# Reading a nanobody interface with a ladybird MADF protein

Our target was a MADF domain-containing protein from Coccinellidae, the ladybird beetles, and the sequence may represent just one domain of it.

The target sequence: MELNGKQVLVLIDLYQERRLLWDSSDSQHKLKNQRHDSLTEIAVSFEVDKNEIERKWKNFTSHFWREKKKEAETKRTWSGADEPYVSKWFAYQPINFLGDKNKPSKTQDSTKRK

The binder was a nanobody, and it started as: QVQLQESGGGLVQAGGSLRLSCKASGITISDAFMTWYRQAPGKERELVALIDDDGEIFTVDSVKGRFTISRDNVQNTVYLEMNNLKPEDTAVYYCNARDENYYPKYWGQGTQVTVSS

This is the structural model for those sequences.
């Protein structure tokens, strides 16, 4: 895939419009044919295979969650001494809609419910 | 504040031409990432063409050779020249802008393009 760095901003927007691809509460989230069709639409826009779109998206979401974790860790560990971590990754804010809906969770651990 | 206003849409016969305009205020288009999207009824919004903040152009294959994005920095306006229009080009066309920081994004209200056979 030969997307330039700024064309990935459009990739993020196209994914965001297609909620089934990233929102686990969407009724079509696990429907393979619907996901395939949506990814194919995006891939056609960039003249690439849908697997390359999926690989790029996986890399971006992994990067987002690493940045989100760094941000969260500085808020928990320190108060008042240093500046909190602020991501310098150009796509952090554009992709931040993932943080509102699909956060990793350990809520099945009953010892932490309180 | 930032405003984008699309114009130039309408009803046209297949094979015809239109030029869409996106006039910007509150943002300088020569420093902005400008994109045309379209949305047909019942479909998701899709990319048509972009001109980035370095002036580099990308146009999707389905309209390449028929549609051309350009800008006029004096008028602060982005254009989409549409030639050899087809019924599948029927959609609301939206202008989008991102400034140099990329995360506030701004949308116009859209302009309808209807291509009849």
């Amino acid at each position: 895939m030969e997307l330039n760095g700024k064309q990935v901003l459009v990739l993020i927007d196209l994914y965001q419009e297609r909620r089934l691809l990233w929102d686990s509460s969407d009724s079509q989230h696990k429907l393979k044919n619907q996901r395939h069709d949506s990814l194919t639409e995006i891939a056609v826009s960039f003249e690439v295979d849908k697997n390359e779109i999926e690989r790029k998206w996986k890399n971006f979401t992994s990067h987002f969650w690493r940045e989100k974790k760094k941000e969260a860790e500085t808020k928990r560990t320190w108060s008042g001494a240093d500046e909190p971590y602020v991501s310098k990754w150009f796509a952090y804010q554009p992709i931040n809609f993932l943080g509102d809906k699909n956060k990793p969770s350990k809520t099945q651990d009953s010892t932490k419910r309180k | 504040q930032v405003q984008l206003q699309e114009s130039g849409g309408g009803l046209v016969q297949a094979g015809g031409s239109l030029r869409l305009s996106c006039k910007a205020s509150g943002i300088t288009i020569s420093d902005a990432f400008m994109t045309w999207y379209r949305q047909a009824p019942g479909k998701e919004r899709e990319l048509v063409a972009l001109i980035d903040d370095d002036g580099e152009i990308f146009t999707v294959d389905s309209v390449k050779g028929r549609f051309t994005i350009s800008r006029d920095n004096v008028q602060n306006t982005v254009y989409l020249e549409m030639n050899n229009l087809k019924p599948e080009d029927t959609a609301v066309y939206y202008c989008n802008a991102r400034d140099e920081n990329y995360y506030p994004k701004y949308w116009g209200q859209g302009t309808q393009v209807t291509v009849s056979s």

The site centered on the target's first helix, from K6 to E17, with the amino terminus, a patch around F46 and a stretch around P94 alongside. Numbering ran sequentially along each chain, with no antibody scheme. Every structure and every verdict on binding came from computation, and nothing was measured.

A script chose the swaps, all on the binder. We'll compare each variant with the parent, the best design up to that moment, which gave way only to a variant predicted to be better.

## 1. Y102→T

We began in CDR3, where Y102 lay against the target's K6, L9 and F90. What Y102→T produced was weaker predicted binding. Threonine kept L9, reached P94 and hydrogen-bonded to the backbone of F90, but lost K6. The new bond probably could not replace a broad aromatic ring.

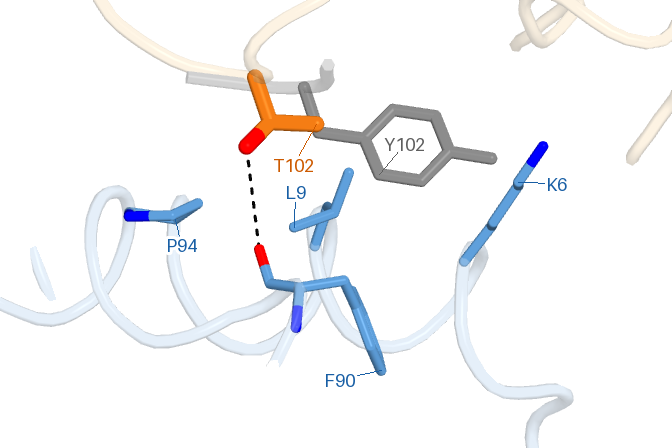
Y102→T beside target K6, L9, F90 and P94, with the old side chain gray, the new one orange and target residues blue. Only one of the repeated predictions is pictured each time, with dashes for its possible hydrogen bonds; some don't hold up in repeat predictions, and the text doesn't count them.

## 2. D53→L/D54→E/Y103→F

In CDR2, D53 and D54 formed salt bridges with target K6, while Y103 in CDR3 rested on target Q93 and P94. We scored this variant, and the predicted verdict was detrimental. Neither L53 nor E54 held a lasting contact, F103 kept only Q93, and binder K64 lost its bridge to target E47. No single swap could be blamed.

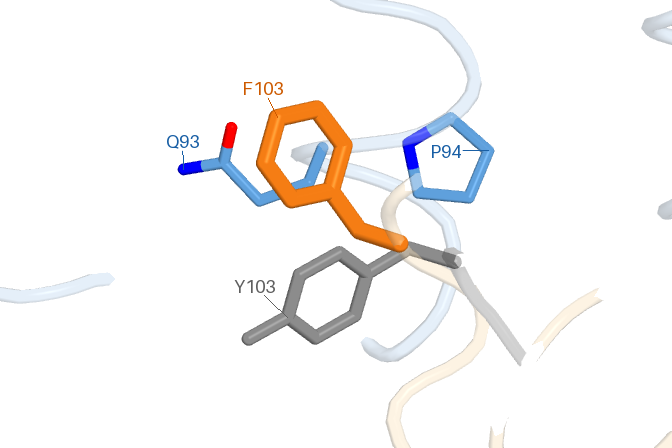
Y103→F with target Q93 and P94.

## 3. F58→R

F58, in CDR2, sat against the target's Q7, S45 and F46. With arginine there, predicted affinity roughly matched the parent's, and the parent stayed. The pose moved, and R58 turned to target M1 and L3. Binder L50 and D52 picked up target Q7, while other contacts with target L9, F46 and E47 fell away. Gains and losses apparently balanced.

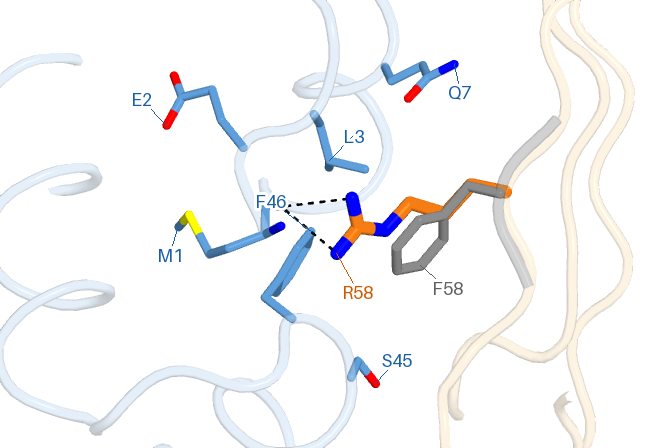
F58→R with target M1, E2, L3, Q7, S45 and F46.

## 4. T35→G

Let's talk about T35→G, at a CDR1 residue that only grazed target V10. It hurt predicted binding badly, and the complex could no longer be placed reliably. So faint a contact hardly explains that. Threonine's branched side chain may have supported the strand beneath the binding face, which flexible glycine would do poorly.

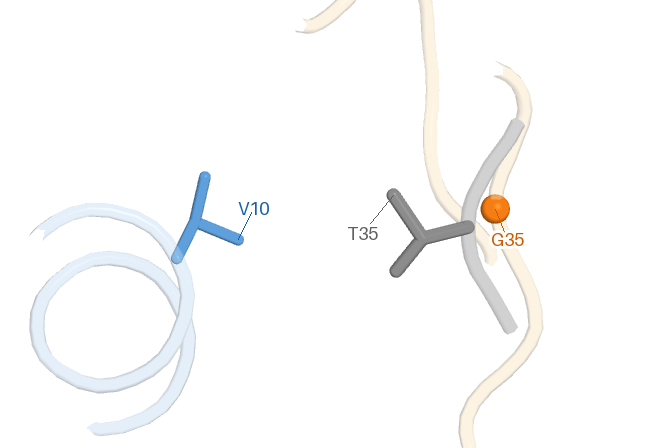
T35→G with target V10.

## 5. K105→N

K105, in CDR3, made a salt bridge with target D13 and a hydrogen bond with target Q16. What K105→N produced was far weaker predicted binding, with no trustworthy pose. Asparagine is shorter and uncharged, so the likely loss was a positive charge able to reach that aspartate.

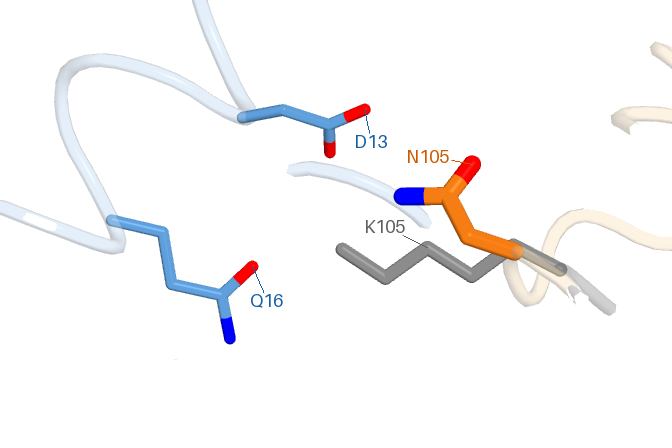
K105→N laid onto the parent's pose, with target D13 and Q16.

## 6. D53→N

Here D53, which leaned on target K6 and paired with its charge, changed alone. The computed verdict on D53→N was beneficial, and this variant became the parent. Yet N53 merely brushed K6, so the contacts don't explain the gain. Perhaps neutralizing the middle of binder D52, D53 and D54 eased repulsion within the loop.

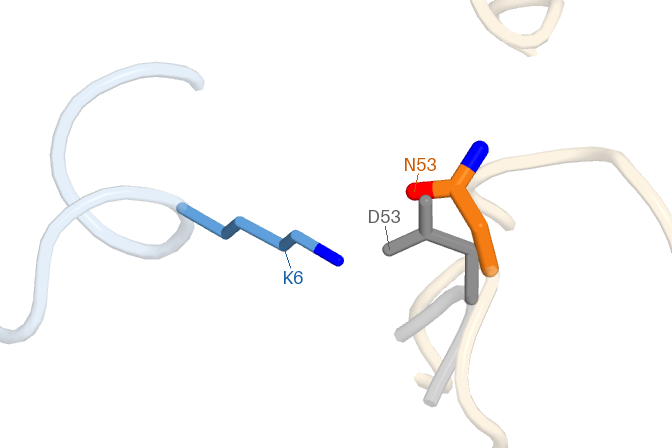
D53→N with target K6.

## 7. F33→L

F33, in CDR1, covered the target's K6, L9 and V10. With F33→L on the binder, predicted affinity stayed about level, so we kept the parent. Leucine held K6 and L9 but not V10. Binder Y37 lost its hydrogen bond to target D13, while binder Y102 gained target K6. In this setting, a smaller hydrophobic group seemed sufficient.

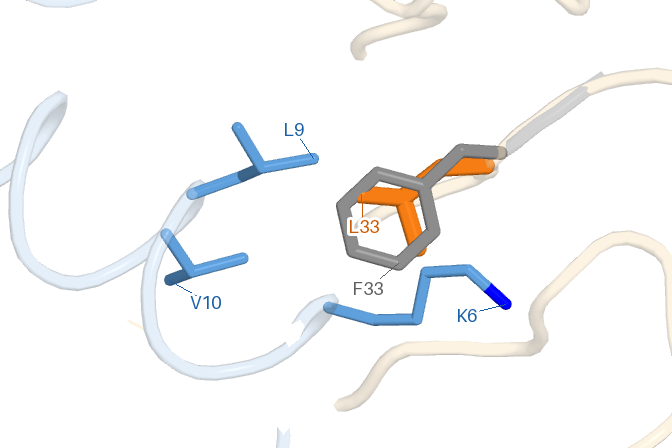
F33→L with target K6, L9 and V10.

## 8. T35→S/F58→H/R98→T

Now consider T35→S/F58→H/R98→T. T35 skimmed target V10, F58 met target Q7 and F46, and R98 in CDR3 bridged to target D13. The combination was predicted to hurt binding severely, and no dependable pose emerged. Removing a charged partner of D13 was a plausible cause, though either other swap could have contributed.

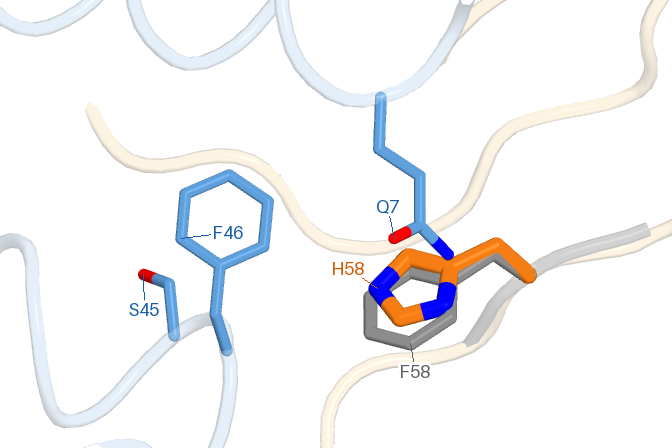
F58→H laid onto the parent's pose, with target Q7, S45 and F46.

## 9. F33→L/R98→Y/Y102→T

In the parent, F33 touched target K6, L9 and V10, R98 paired with target D13, and Y102 lay against target L9 and F90. What these swaps produced was much weaker predicted binding. L33 gave up V10, T102 had no stable partner, and Y98 traded the salt bridge for packing against target L9 and P94. That packing apparently fell short of the combined losses.

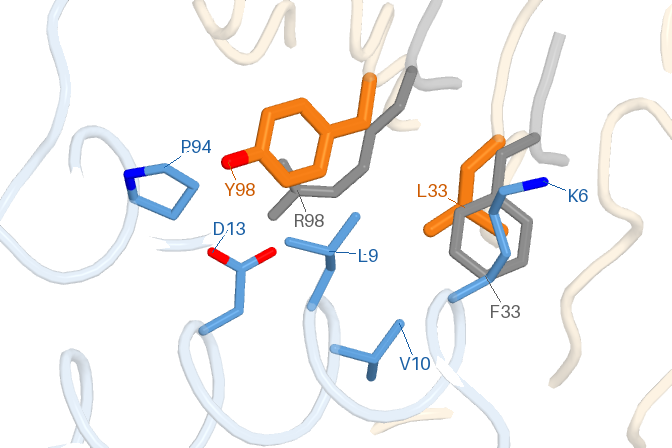
F33→L and R98→Y with target K6, L9, V10, D13 and P94.

## 10. I29→V/D31→T/F58→K

I29 and D31, in CDR1, made no persistent contact with the target, while F58 rested on its Q7 and F46. The predicted verdict on this variant was beneficial, and all its swaps passed into the new parent.

V29 and T31 remained off the interface. K58 lay along target M1 and Q7 and hydrogen-bonded to the backbone of E2, a job suited to lysine's long chain and terminal amine. Binder F33 gained target Q7, and binder L50 gained Q7 and V10. Meanwhile binder D52 and D54 released target K6, and binder Y37 left V10. Lysine was the obvious candidate, but this variant did not isolate it.

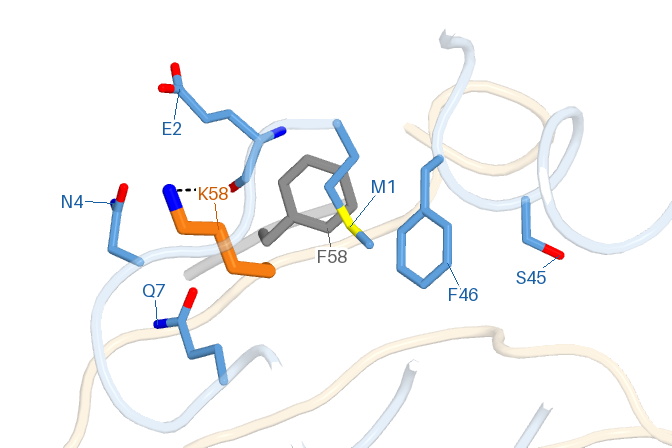
F58→K with target M1, E2, N4, Q7, S45 and F46.

## 11. N53→D/K58→F/R98→Y

N53 now had no regular partner, K58 held target M1, E2 and Q7, and R98 bridged to target D13. With N53→D/K58→F/R98→Y, predicted affinity fell steeply relative to the parent.

Binder D53 and D54 regained their bridges to target K6, and F58 returned to target Q7 and F46, but binder L50 lost its contacts. Y98 packed against target L9, D13 and P94 and hydrogen-bonded to D13. A neutral hydroxyl may be a poor substitute for arginine there, although the reversions clouded that reading.

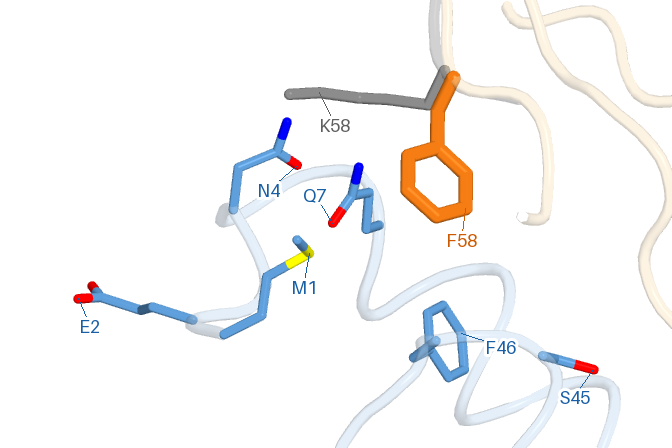
K58→F with target M1, E2, N4, Q7, S45 and F46.

## 12. F33→H/L50→Y/K58→R

Let's take F33→H/L50→Y/K58→R. All these positions touched target Q7. F33 also covered target L9 and V10, L50 in CDR2 shared V10, and K58 reached target M1 and E2. The swaps hurt predicted binding greatly and left the pose unresolved. Polar histidine and bulky tyrosine may have suited the surface around V10 poorly, but we could not separate their effects from arginine's.

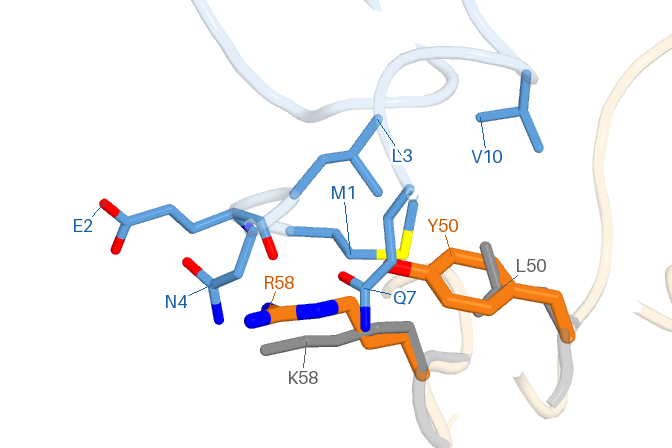
K58→R and L50→Y laid onto the parent's pose, with target M1, E2, L3, N4, Q7 and V10.

## 13. F33→L

This swap came up again, with F33 now spanning target Q7, L9 and V10. What it produced here was weaker predicted binding. Leucine kept only L9, and the pose shifted. Binder Y37 lost its bond to target D13, and binder D52 and E56 lost contacts with Q7. The ring seemed to matter more once the interface leaned on Q7.

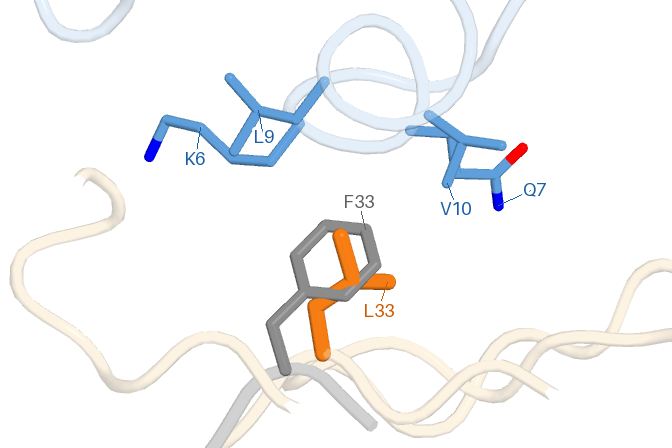
F33→L with target K6, Q7, L9 and V10.

## 14. E56→D/T59→S/Y106→N

In CDR2, E56 hydrogen-bonded to target Q7 and T59 just reached target M1. Y106, in CDR3, had no consistent target contact. The computed verdict was strongly detrimental, with no credible pose to inspect. Aspartate may have been too short for Q7, or the other swaps may have removed support within the nanobody.

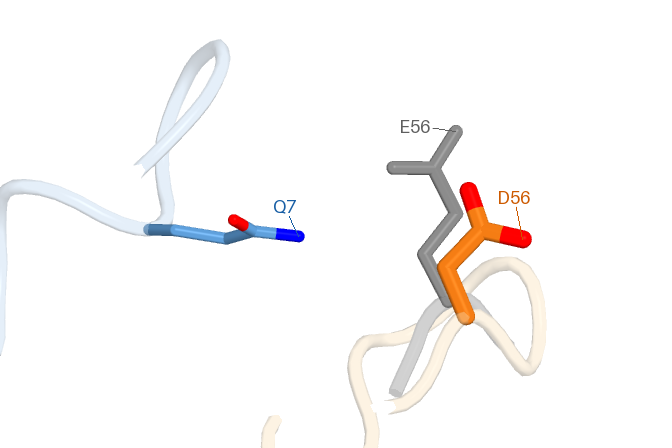
E56→D laid onto the parent's pose, with target Q7.

## 15. Y103→H

Y103 still rested on the target's Q93 and P94. With Y103→H, predicted affinity increased, and this variant became the parent. Histidine kept the same partners, and over in CDR2, E56 gained a hydrogen bond to target N4. The smaller, polar ring may have let the binder settle differently, but the local contacts gave no clear reason.

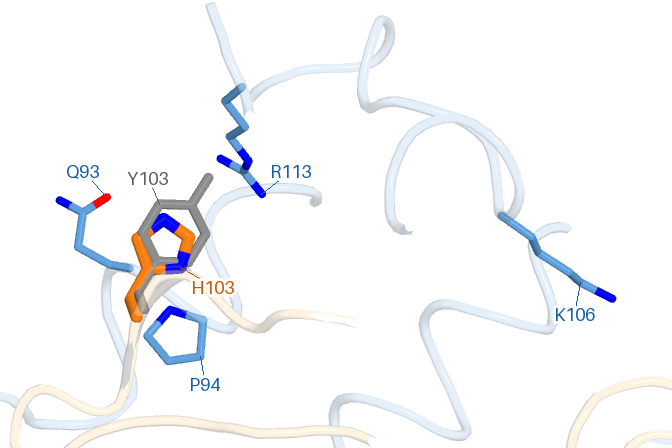
Y103→H with target Q93, P94, K106 and R113.

## 16. K58→F

Let's look at K58→F on its own, replacing the residue that engaged target M1, Q7 and the E2 backbone. It hurt predicted binding. The pose moved, and phenylalanine made only glancing contact with target S45. Binder F33 gained target K6, but binder L47, L50 and D52 lost contacts with target F46, V10 and Q7, respectively. This supported a real role for lysine, probably in holding the target's amino terminus.

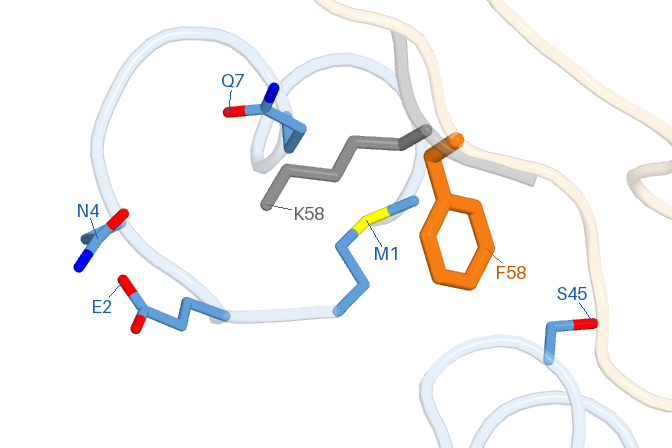
K58→F with target M1, E2, N4, Q7 and S45.

## 17. F33→L

In the parent carrying H103, F33 again lay across target Q7, L9 and V10. What F33→L produced this time was far weaker predicted binding. Leucine retained just L9, and the binder shifted, with D52, N53 and D54 engaging target K6. Binder D52 left target Q7, and binder Y37 lost its bond to target D13. The cost of this swap evidently depended on the surrounding design.

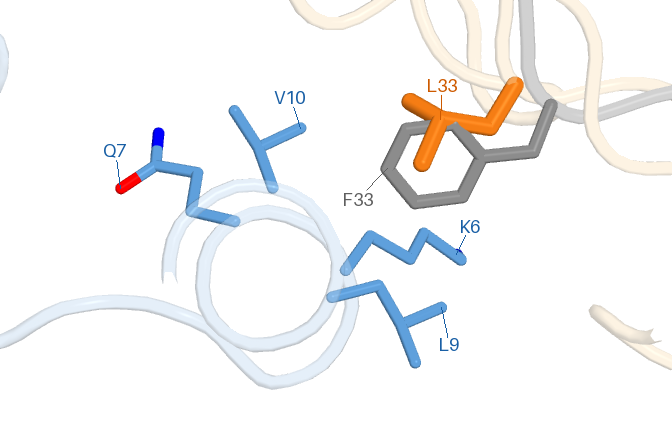
F33→L with target K6, Q7, L9 and V10.

## 18. F33→L/K58→F/H103→Y

F33 covered target Q7, L9 and V10, K58 held target M1, E2 and Q7, and H103 met target Q93 and P94. The predicted verdict on changing them together was detrimental, though less so than for F33→L alone.

In a shifted pose, L33 touched target K6 and L9, F58 touched target Q7 and F46, and Y103 kept histidine's partners. Binder D52 moved from Q7 to K6. This resembled the earlier arrangement that had tolerated leucine, which may explain why the penalties did not add up.

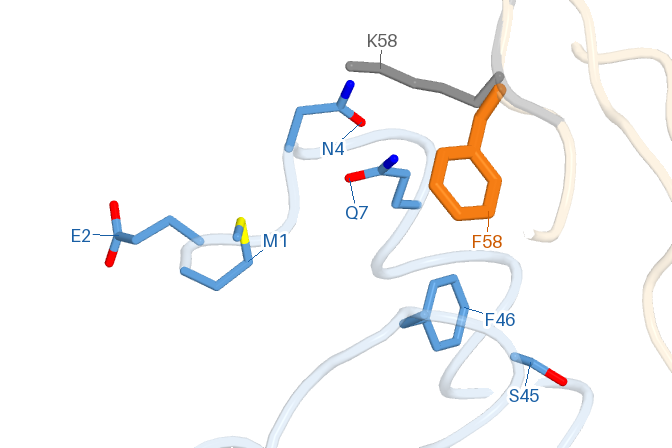
K58→F with target M1, E2, N4, Q7, S45 and F46.

## 19. E100→L

E100, in CDR3, had no sustained contact with the target. With E100→L, predicted affinity dropped sharply, and the pose became uncertain. Contacts cannot account for this. The glutamate may have helped shape the loop that presents binder R98, Y102 and K105.

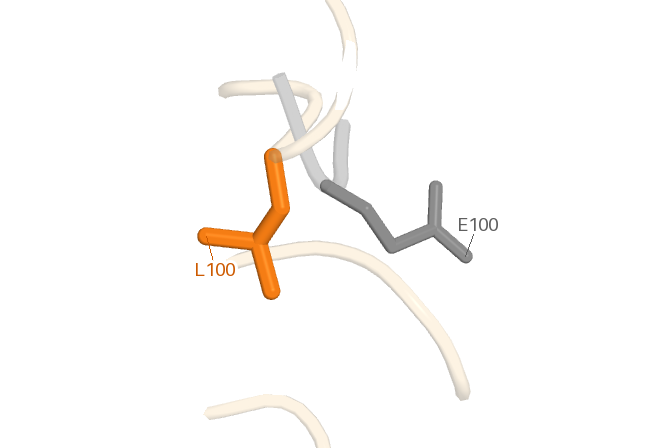
E100→L laid onto the parent's pose, with no target residue near enough to draw.

## The resulting design

The best design was variant 15, carrying I29→V/D31→T/D53→N/F58→K/Y103→H. It was predicted to bind far better than the start, with a confidently modelled interface.

Its sequence: QVQLQESGGGLVQAGGSLRLSCKASGITVSTAFMTWYRQAPGKERELVALIDNDGEIKTVDSVKGRFTISRDNVQNTVYLEMNNLKPEDTAVYYCNARDENYHPKYWGQGTQVTVSS

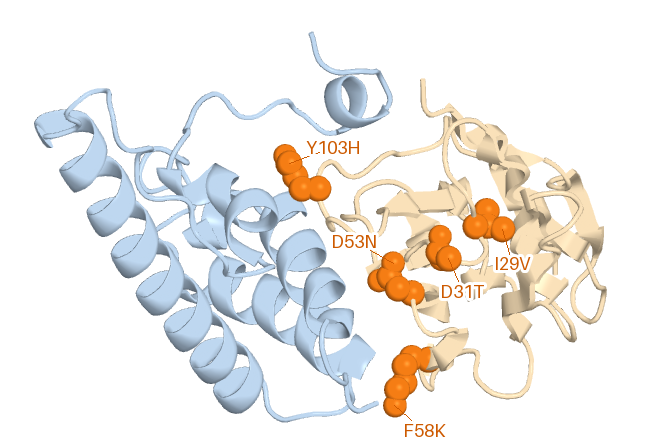
The whole final complex, with the target pale blue, the binder pale orange and side chains that differ from the start as orange spheres.

## What this target wants from a binder

The predictions favored hydrophobic cover for the target's L9 and V10, with aromatic rings at binder positions 33 and 102. Binder L47 and L50 completed that surface, though neither was tested alone. Target D13 favored long, positive partners: clearly K105, and probably R98, which changed only alongside other swaps. Framework Y37 added a hydrogen bond to D13, and binder R45 paired with target E17.

Toward the target's amino terminus, the predictions favored lysine at binder position 58, with binder D52 and E56 hydrogen-bonding to target Q7. They preferred asparagine to aspartate at binder position 53, so salt bridges to target K6 appeared dispensable. Against target Q93 and P94, they preferred histidine to tyrosine at binder position 103.

They argued against stripping positive charge from around target D13, shrinking binder Y102, or shrinking binder F33 once it engaged target Q7. They also warned against treating quiet positions as free to change: binder T35 and E100 had little or no contact with the target, yet glycine at the first and leucine at the second each brought a large loss in predicted binding.